# Side-chain changes in a minibinder against a Bacteroidota PAS domain S-box protein

Target, from a PAS domain S-box protein of a Bacteroidota bacterium: MDLEILKIKLAESQKKQKELESQVEELSDFIENASLPLHWVNGSGIIIWANKVELDFLGYSKEEYVGKHISNFHADKNIIEDIMTRLIKKETLKNYPAKLKCKNGKIKPVLINSNVFWKEDKFIHTRCFTRDISELQKLEERKVEQILALENKNRALKLENASLKQDLNFIKNN

Starting minibinder, 65 residues: SEEEEKYDKAKKIWEKMSDKIDEIFDKFFDGDDIGDMSEEEKKELKKMFKELQDMQSDLQEVLAQ

The predicted pose of the binder on its target:
Amino acid sequence: MDLEILKIKLAESQKKQKELESQVEELSDFIENASLPLHWVNGSGIIIWANKVELDFLGYSKEEYVGKHISNFHADKNIIEDIMTRLIKKETLKNYPAKLKCKNGKIKPVLINSNVFWKEDKFIHTRCFTRDISELQKLEERKVEQILALENKNRALKLENASLKQDLNFIKNN
Amino acid sequence: SEEEEKYDKAKKIWEKMSDKIDEIFDKFFDGDDIGDMSEEEKKELKKMFKELQDMQSDLQEVLAQ
């Protein structure tokens, strides 16, 4: 093979490798900064990756979160055990309710969407989206509180009307 | 009432976001490694995440009113 041909082929291969590396970095950066918390867990329950939104959501540094067992961050051990059991059985989780522990001690209600990436029948890792439902729960609670307040006011008005009707009847008859 | 309208608006945005998350999950996270995606699939995934980000911004705006 001619030396000049080998040099051209090497240069082309190196350029293609750099283009692939740039594409991988761009996609990783986009997912890292996506609008939703996202994390991956291996078959042993160890968090192997989390995006920046996930870390910010829970308040952990990468070093405090990645490499740790996922159960450390669930408020209910039975829930995370059920999640892992279903995922091992190749179930897809959609809007699965859970509660996650933040670094500041808060417990956040979430919905989890998750499945497992399998390769040659081996559990490689989960792909988990986490949705914070704290604000929607607060809106629901305020709506319930308003309904209860209106029901109490209506009850009070009914009692006042009954009392006024009794007073009117007394006046009319005396 | 204004509070009931705010709640309904927020809930509709939340449901649209949930539908988009399911679509992303079913289309791109149902099978092979993300690294095996074509350039067209990567572009579509970026677009769908951008749409989701826009919906999250809309939700935050409603909640701040």

The target site spans a strand surface (Asn113, Asn115, Arg127, Phe129, Arg131), neighbouring loops and two helical patches, one around Leu27, Phe30 and Ile31, the other running from Glu135 to Gln146. The binder lays two helices across it.

All structures and binding effects here are computed, and none is measured. Each design modifies the incumbent, the best design so far, and is compared with it.

## 1. p.Leu63Tyr

Leu63, near the end of binder helix 2, rests against target Glu135. Tyrosine here is predicted to strengthen binding, and the design becomes the incumbent. The ring keeps Glu135 and reaches target Leu139, probably covering more of that helix. Binder Ser1 also gains a hydrogen bond to target Gln146.

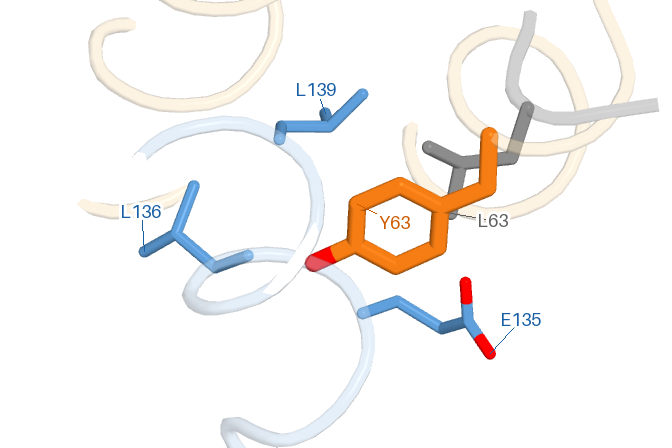
p.Leu63Tyr beside target Glu135, Leu136 and Leu139, with the old side chain gray, the new one orange and target residues blue. Dashes in these pictures mark polar contacts in a single prediction; the discussion ignores those that don't recur across predictions.

## 2. p.Gly35Trp

Gly35, in the binder's loop, has no stable partner on the target. Predicted binding is about level with tryptophan, so the incumbent stays. The indole meets target Val24, Leu27 and Trp40, while binder Lys46 loses its salt bridge to target Glu26. Added contact alone brings no evident benefit.

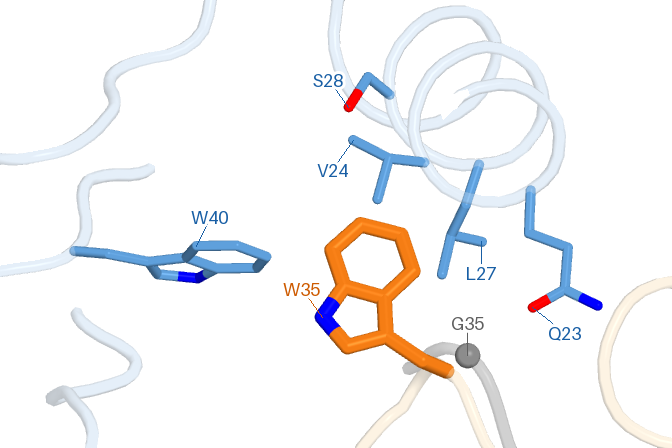
p.Gly35Trp with target Val24, Leu27 and Trp40.

## 3. p.Tyr7Glu

Tyr7 in binder helix 1 lies against target Leu136, Leu139, Glu140 and Lys143. The design underperforms severely in silico and is dropped. No reliable binding arrangement emerges. Glutamate probably both uncovers the leucines and brings a negative charge close to Glu140.

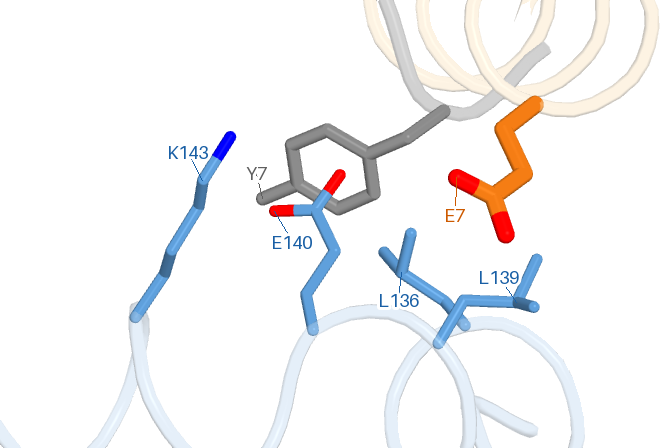
p.Tyr7Glu with target Leu136, Leu139, Glu140 and Lys143.

## 4. p.Tyr7Glu/p.Trp14Tyr

Binder Tyr7 covers the same helical patch. Further along helix 1, Trp14 contacts target Leu111, Arg131, Asp132, Ile133 and Leu136, with a backbone hydrogen bond to Arg131. The pair is predicted to weaken binding greatly and is discarded. Again the binder's placement is uncertain. Glu7 alone has that effect, so little can be learned about Tyr14.

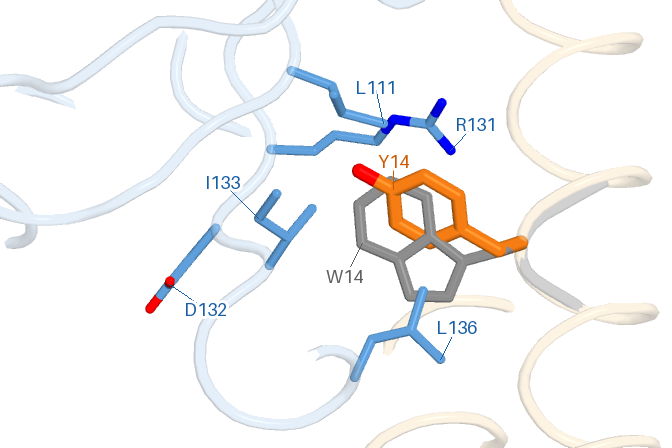
p.Trp14Tyr, with the variant overlaid on the earlier design's pose, near target Leu111, Arg131, Ile133 and Leu136.

## 5. p.Tyr63Phe

Binder Tyr63 touches target Glu135 and Leu139. Removing its hydroxyl is predicted to weaken binding, so tyrosine stays. Phenylalanine keeps both partners and adds target Leu136, while the binder's Lys46 salt bridge disappears. The contacts do not explain the loss, though a polar tip may suit the surroundings of Glu135.

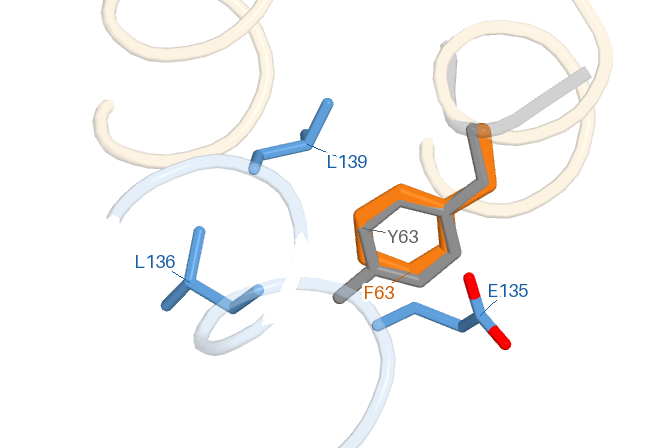
p.Tyr63Phe with target Glu135, Leu136 and Leu139.

## 6. p.Gln56Leu

Gln56 in binder helix 2 grazes target Ser35 and Leu36. The leucine design underperforms in silico and is set aside. Leu56 only brushes Ser35. Such light contacts explain little, but an amide may fit this partly polar edge better than a hydrocarbon.

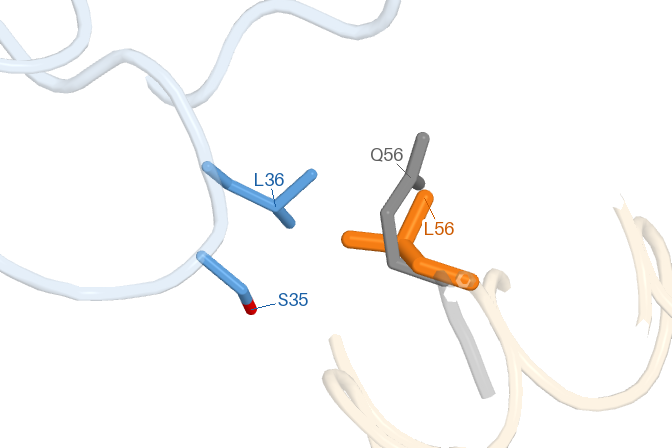
p.Gln56Leu with target Ser35 and Leu36.

## 7. p.Lys46Thr

Lys46 in binder helix 2 forms a salt bridge with target Glu26 and leans on Phe30. Threonine makes no clear difference in silico, and lysine is retained. The Phe30 contact survives without the bridge, suggesting that this charge pair contributes little.

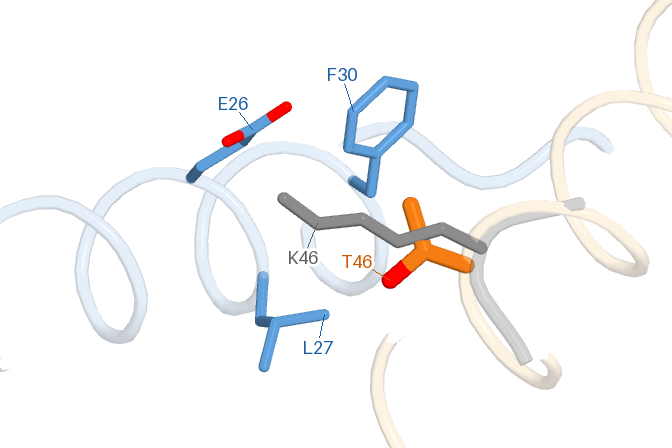
p.Lys46Thr with target Glu26, Leu27 and Phe30.

## 8. p.Phe49Thr

Phe49 in binder helix 2 contacts target Phe30 and Phe129. Predicted binding weakens with threonine, and the incumbent holds. Thr49 still touches Phe30 and hydrogen-bonds to its backbone, but no longer reaches Phe129. The new bond apparently cannot replace a ring spanning two aromatic partners.

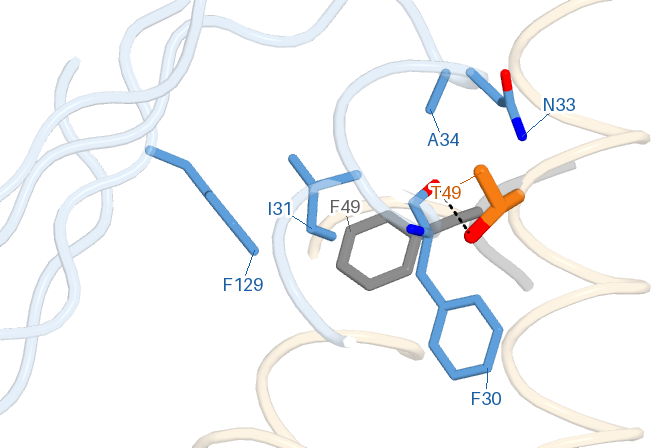
p.Phe49Thr with target Phe30, Ile31, Ala34 and Phe129.

## 9. p.Met17Ile

Met17 in binder helix 1 makes glancing contact with target Leu36 and Arg131. Isoleucine performs about equally in silico and is not adopted. It only skims Arg131. Elsewhere, binder Gln56 gains hydrogen bonds to target Ser35, and binder Phe49 loses target Phe129. Neither hydrophobic residue seems to engage much at position 17.

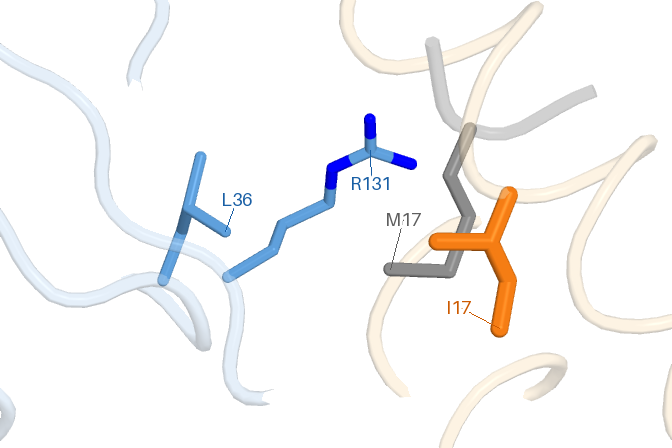
p.Met17Ile with target Leu36 and Arg131.

## 10. p.Met17Gln

The same binder methionine, at the fringe of target Leu36 and Arg131, becomes glutamine. This design outperforms the incumbent in silico and replaces it. Gln17 settles against Leu36 and hydrogen-bonds to Arg131, while binder Leu52 reaches target Phe129. The likely advantage is a neutral amide that can accept a bond from arginine, which isoleucine cannot.

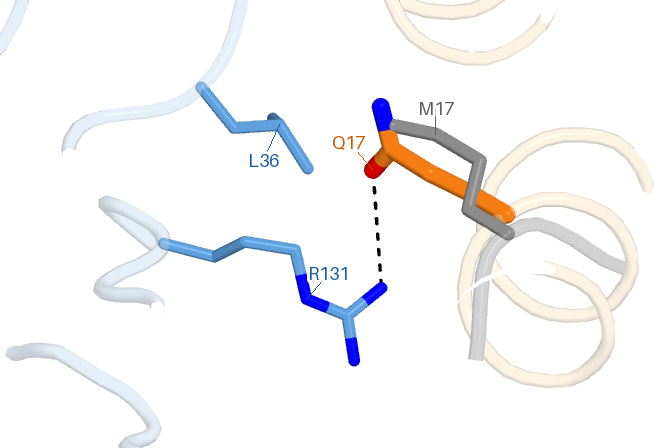
p.Met17Gln with target Leu36 and Arg131.

## 11. p.Phe28Tyr/p.Phe49Leu

Phe28 in binder helix 1 lightly touches target Arg127, and binder Phe49 now contacts target Ile31, Ala34 and Phe129. Together the changes are predicted to weaken binding, and neither is kept. Tyr28 has no lasting target contact, Leu49 touches only target Phe30, and binder Gln17 loses its hydrogen bond. Losing Phe129 echoes the threonine design, although the two changes cannot be separated.

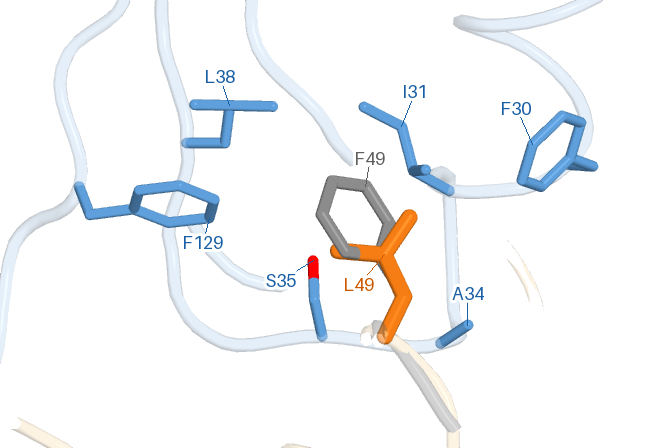
p.Phe49Leu with target Phe30, Ile31, Ala34 and Phe129.

## 12. p.Trp14Tyr/p.Lys50Met

Binder Trp14 sits against target Leu111, Arg131, Ile133 and Leu136, while Lys50 in helix 2 has no consistent target contact. The pair is predicted to strengthen binding, giving a new incumbent.

Tyr14 gives up Leu111, keeps the other three partners, and adds a backbone hydrogen bond to Arg131 and a bond to the backbone of target Asp132. Binder Ser18 trades its bond to Arg131 for one to target Asn113, and binder Asp19 pairs with target Lys94. Met50 still lacks a partner. Tyrosine's combination of ring and hydroxyl is a plausible cause, but neither change is tested alone.

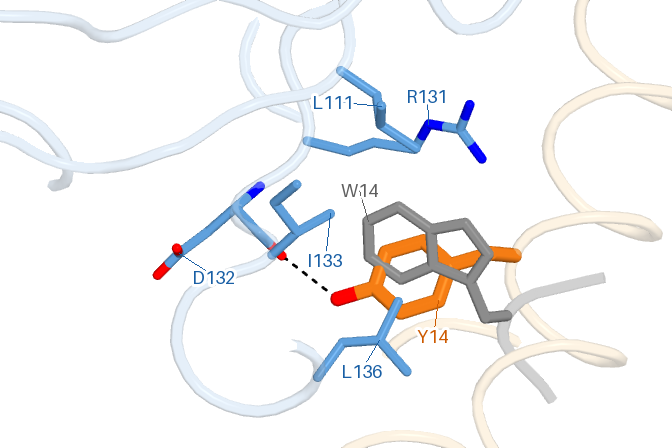
p.Trp14Tyr with target Arg131, Asp132, Ile133 and Leu136.

## 13. p.Glu3Asp

Glu3, early in binder helix 1, forms a salt bridge with target Arg142 and a hydrogen bond with Gln146. Shortening it leaves predicted binding essentially unchanged, and glutamate stays. Asp3 keeps the bridge and touches target Leu139. Both it and binder Ser1 lack bonds to Gln146, which therefore look dispensable.

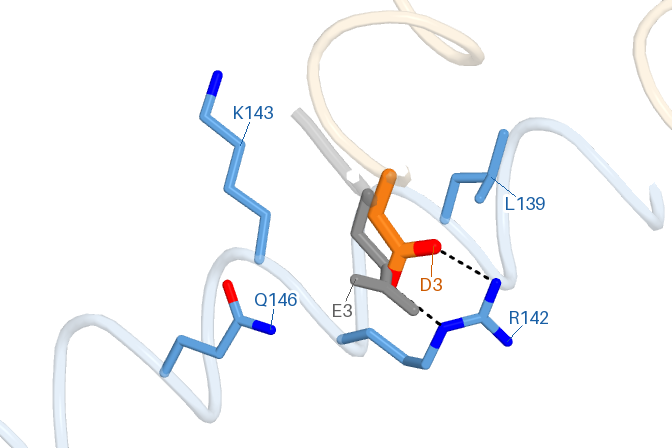
p.Glu3Asp with target Leu139, Arg142 and Gln146.

## 14. p.Ala10Trp

Ala10 lies between Tyr7 and Tyr14 on binder helix 1, just touching target Leu136. Tryptophan is predicted to weaken binding sharply and is rejected. The complex cannot be modelled with confidence. The indole probably has no room where the helices approach, so a light contact need not signal a cavity.

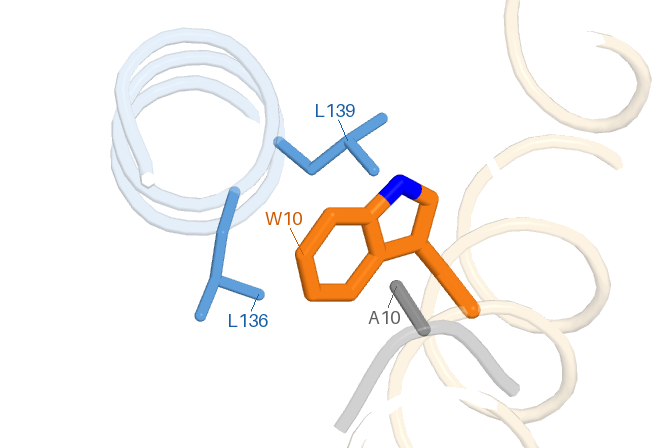
p.Ala10Trp with target Leu136 and Leu139.

## 15. p.Glu3Tyr

Binder Glu3, paired with target Arg142 and Gln146, now becomes aromatic. The design roughly matches the incumbent in silico and is not carried forward. Tyr3 lies against target Arg142 and Lys143 without either polar bond. Ring packing may compensate, or this end of the interface may simply be permissive.

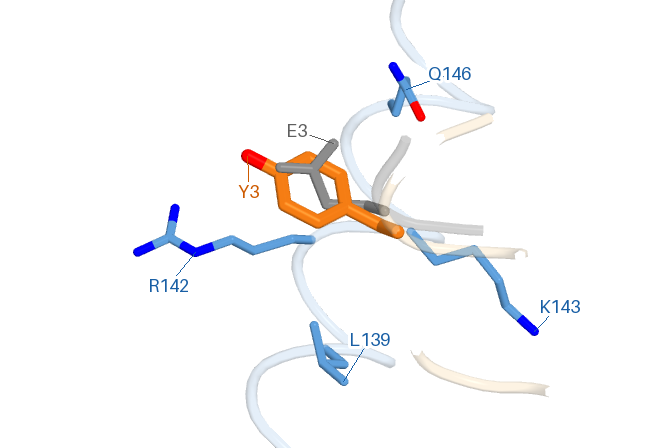
p.Glu3Tyr with target Arg142, Lys143 and Gln146.

## 16. p.Phe25Val

Phe25 in binder helix 1 spreads over target Thr92, Asn113, Ser114, Asn115, Arg127 and Phe129. With valine the design underperforms in silico, so phenylalanine remains. Val25 packs only against Asn115 and Phe129, with a backbone hydrogen bond to Arg127. It is probably too small to cover this broad strand surface.

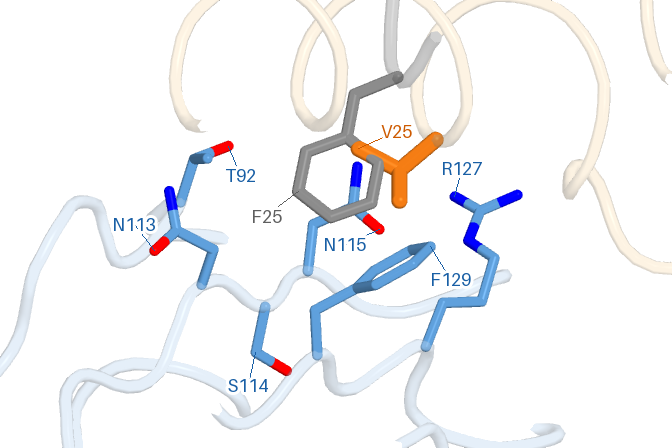
p.Phe25Val with target Thr92, Asn113, Asn115, Arg127 and Phe129.

## 17. p.Tyr14Glu/p.Ser18Arg

Binder Tyr14 contacts target Arg131, Ile133 and Leu136 and bonds to the Asp132 backbone. One turn along, Ser18 hydrogen-bonds to target Asn95 and Asn113. The design underperforms by a wide margin in silico and is abandoned.

Glu14 forms a salt bridge with Arg131 and keeps Leu136, but loses Ile133 and Asp132. Arg18 merely rests on Asn95, and binder Asp19 and Asp22 both lose salt bridges to target Lys94. The missing ring, a bulky cation near Lys94, or both could be responsible.

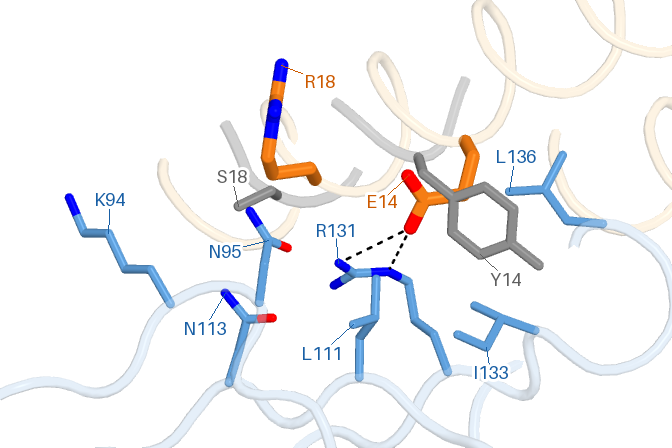
p.Tyr14Glu/p.Ser18Arg with target Lys94, Asn95, Asn113, Arg131 and Ile133.

## 18. p.Gln17Arg

In the incumbent, binder Gln17 lies against target Arg131. Arginine is predicted to weaken binding, and glutamine is kept. Arg17 hydrogen-bonds to target Ser35 instead, while binder Tyr14 loses its interactions with target Arg131 and Asp132. Repulsion between the arginines may redirect the side chain and unsettle its neighbour.

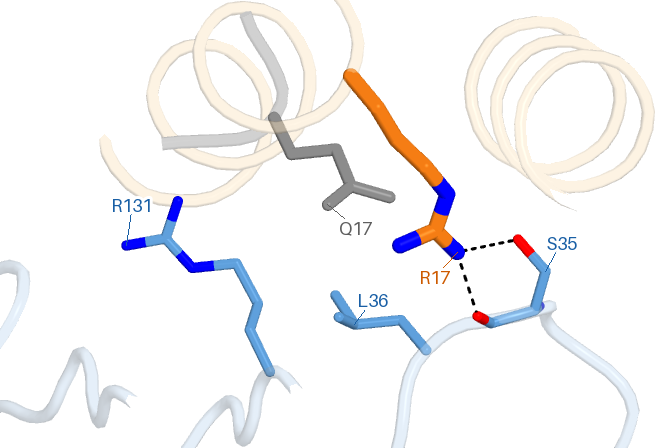
p.Gln17Arg with target Ser35, Leu36 and Arg131.

## 19. p.Gly31Lys/p.Asp32Trp

At the end of binder helix 1, Gly31 and Asp32 skim target Phe117 and Arg127, and Gly31 also brushes Trp118. The double change outperforms the incumbent in silico and takes its place.

Lys31 has no persistent target contact, whereas Trp32 nestles against target Leu27, Ile31 and Trp40. Nearby, binder Asp30 gains a salt bridge to target Arg127, Asp33 bonds to target His125, and Phe29 contacts target Phe129, while binder Ile34 leaves Leu27. Hydrophobic burial and local rearrangement may both help, but the changes are not separated. Tryptophan at position 35 reaches a similar patch without a gain, so placement probably matters.

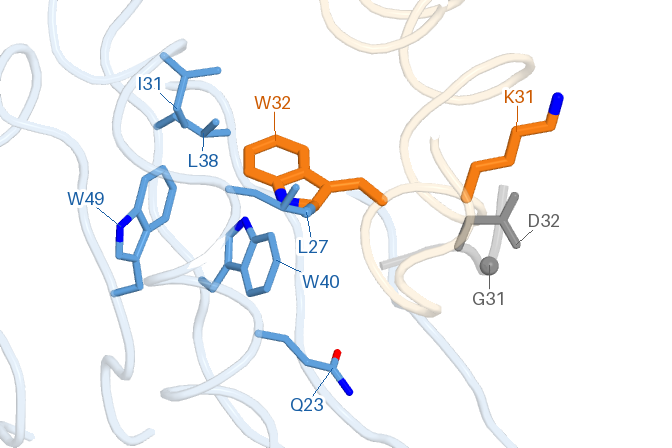
p.Gly31Lys/p.Asp32Trp, with the old binder overlaid on the new pose, near target Leu27, Ile31, Leu38 and Trp40.

## The resulting design

The best design overall carries p.Trp14Tyr/p.Met17Gln/p.Gly31Lys/p.Asp32Trp/p.Lys50Met/p.Leu63Tyr. Its interface is modelled with confidence, and it is predicted to bind far more strongly than the starting design.

Sequence: SEEEEKYDKAKKIYEKQSDKIDEIFDKFFDKWDIGDMSEEEKKELKKMFMELQDMQSDLQEVYAQ

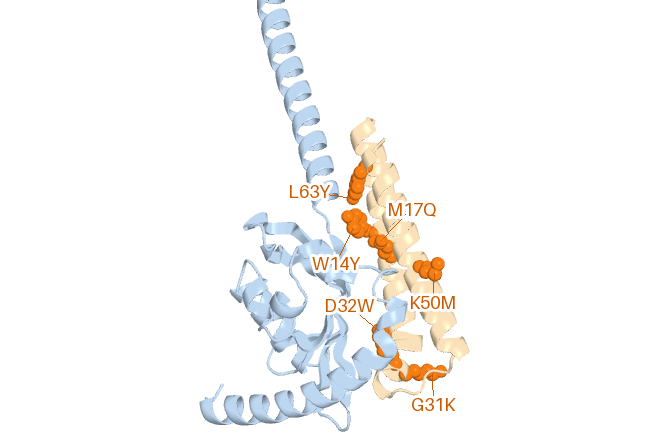
The whole final complex, with the target pale blue, the binder pale orange and side chains that differ from the start as orange spheres.

## What this target wants from a binder

The predictions favor aromatic side chains spread across the site. Binder Tyr7 covers the target helix around Leu136, Phe25 covers the strands around Asn113 and Phe129, and Phe49 spans target Phe30 and Phe129. At binder position 63, beside target Glu135 and Leu139, tyrosine is preferred to leucine or phenylalanine. Tyr14 by target Arg131 and Ile133, and Trp32 by target Leu27, Ile31 and Trp40, are also favored, though only as parts of paired changes.

At the polar margins, the predictions favor glutamine at binder position 17, next to target Arg131, and at 56, next to target Ser35. Binder position 10 is best left small. Positions 3, 35 and 46 tolerate the changes tried, and the salt bridges at 3 and 46 appear optional.

The largest predicted losses come from glutamate at binder position 7, tryptophan at 10, and Glu14 combined with Arg18. The predictions also argue against shrinking Phe25 or Phe49, placing arginine at 17 or leucine at 56, and trading a well-seated ring for a single polar bond.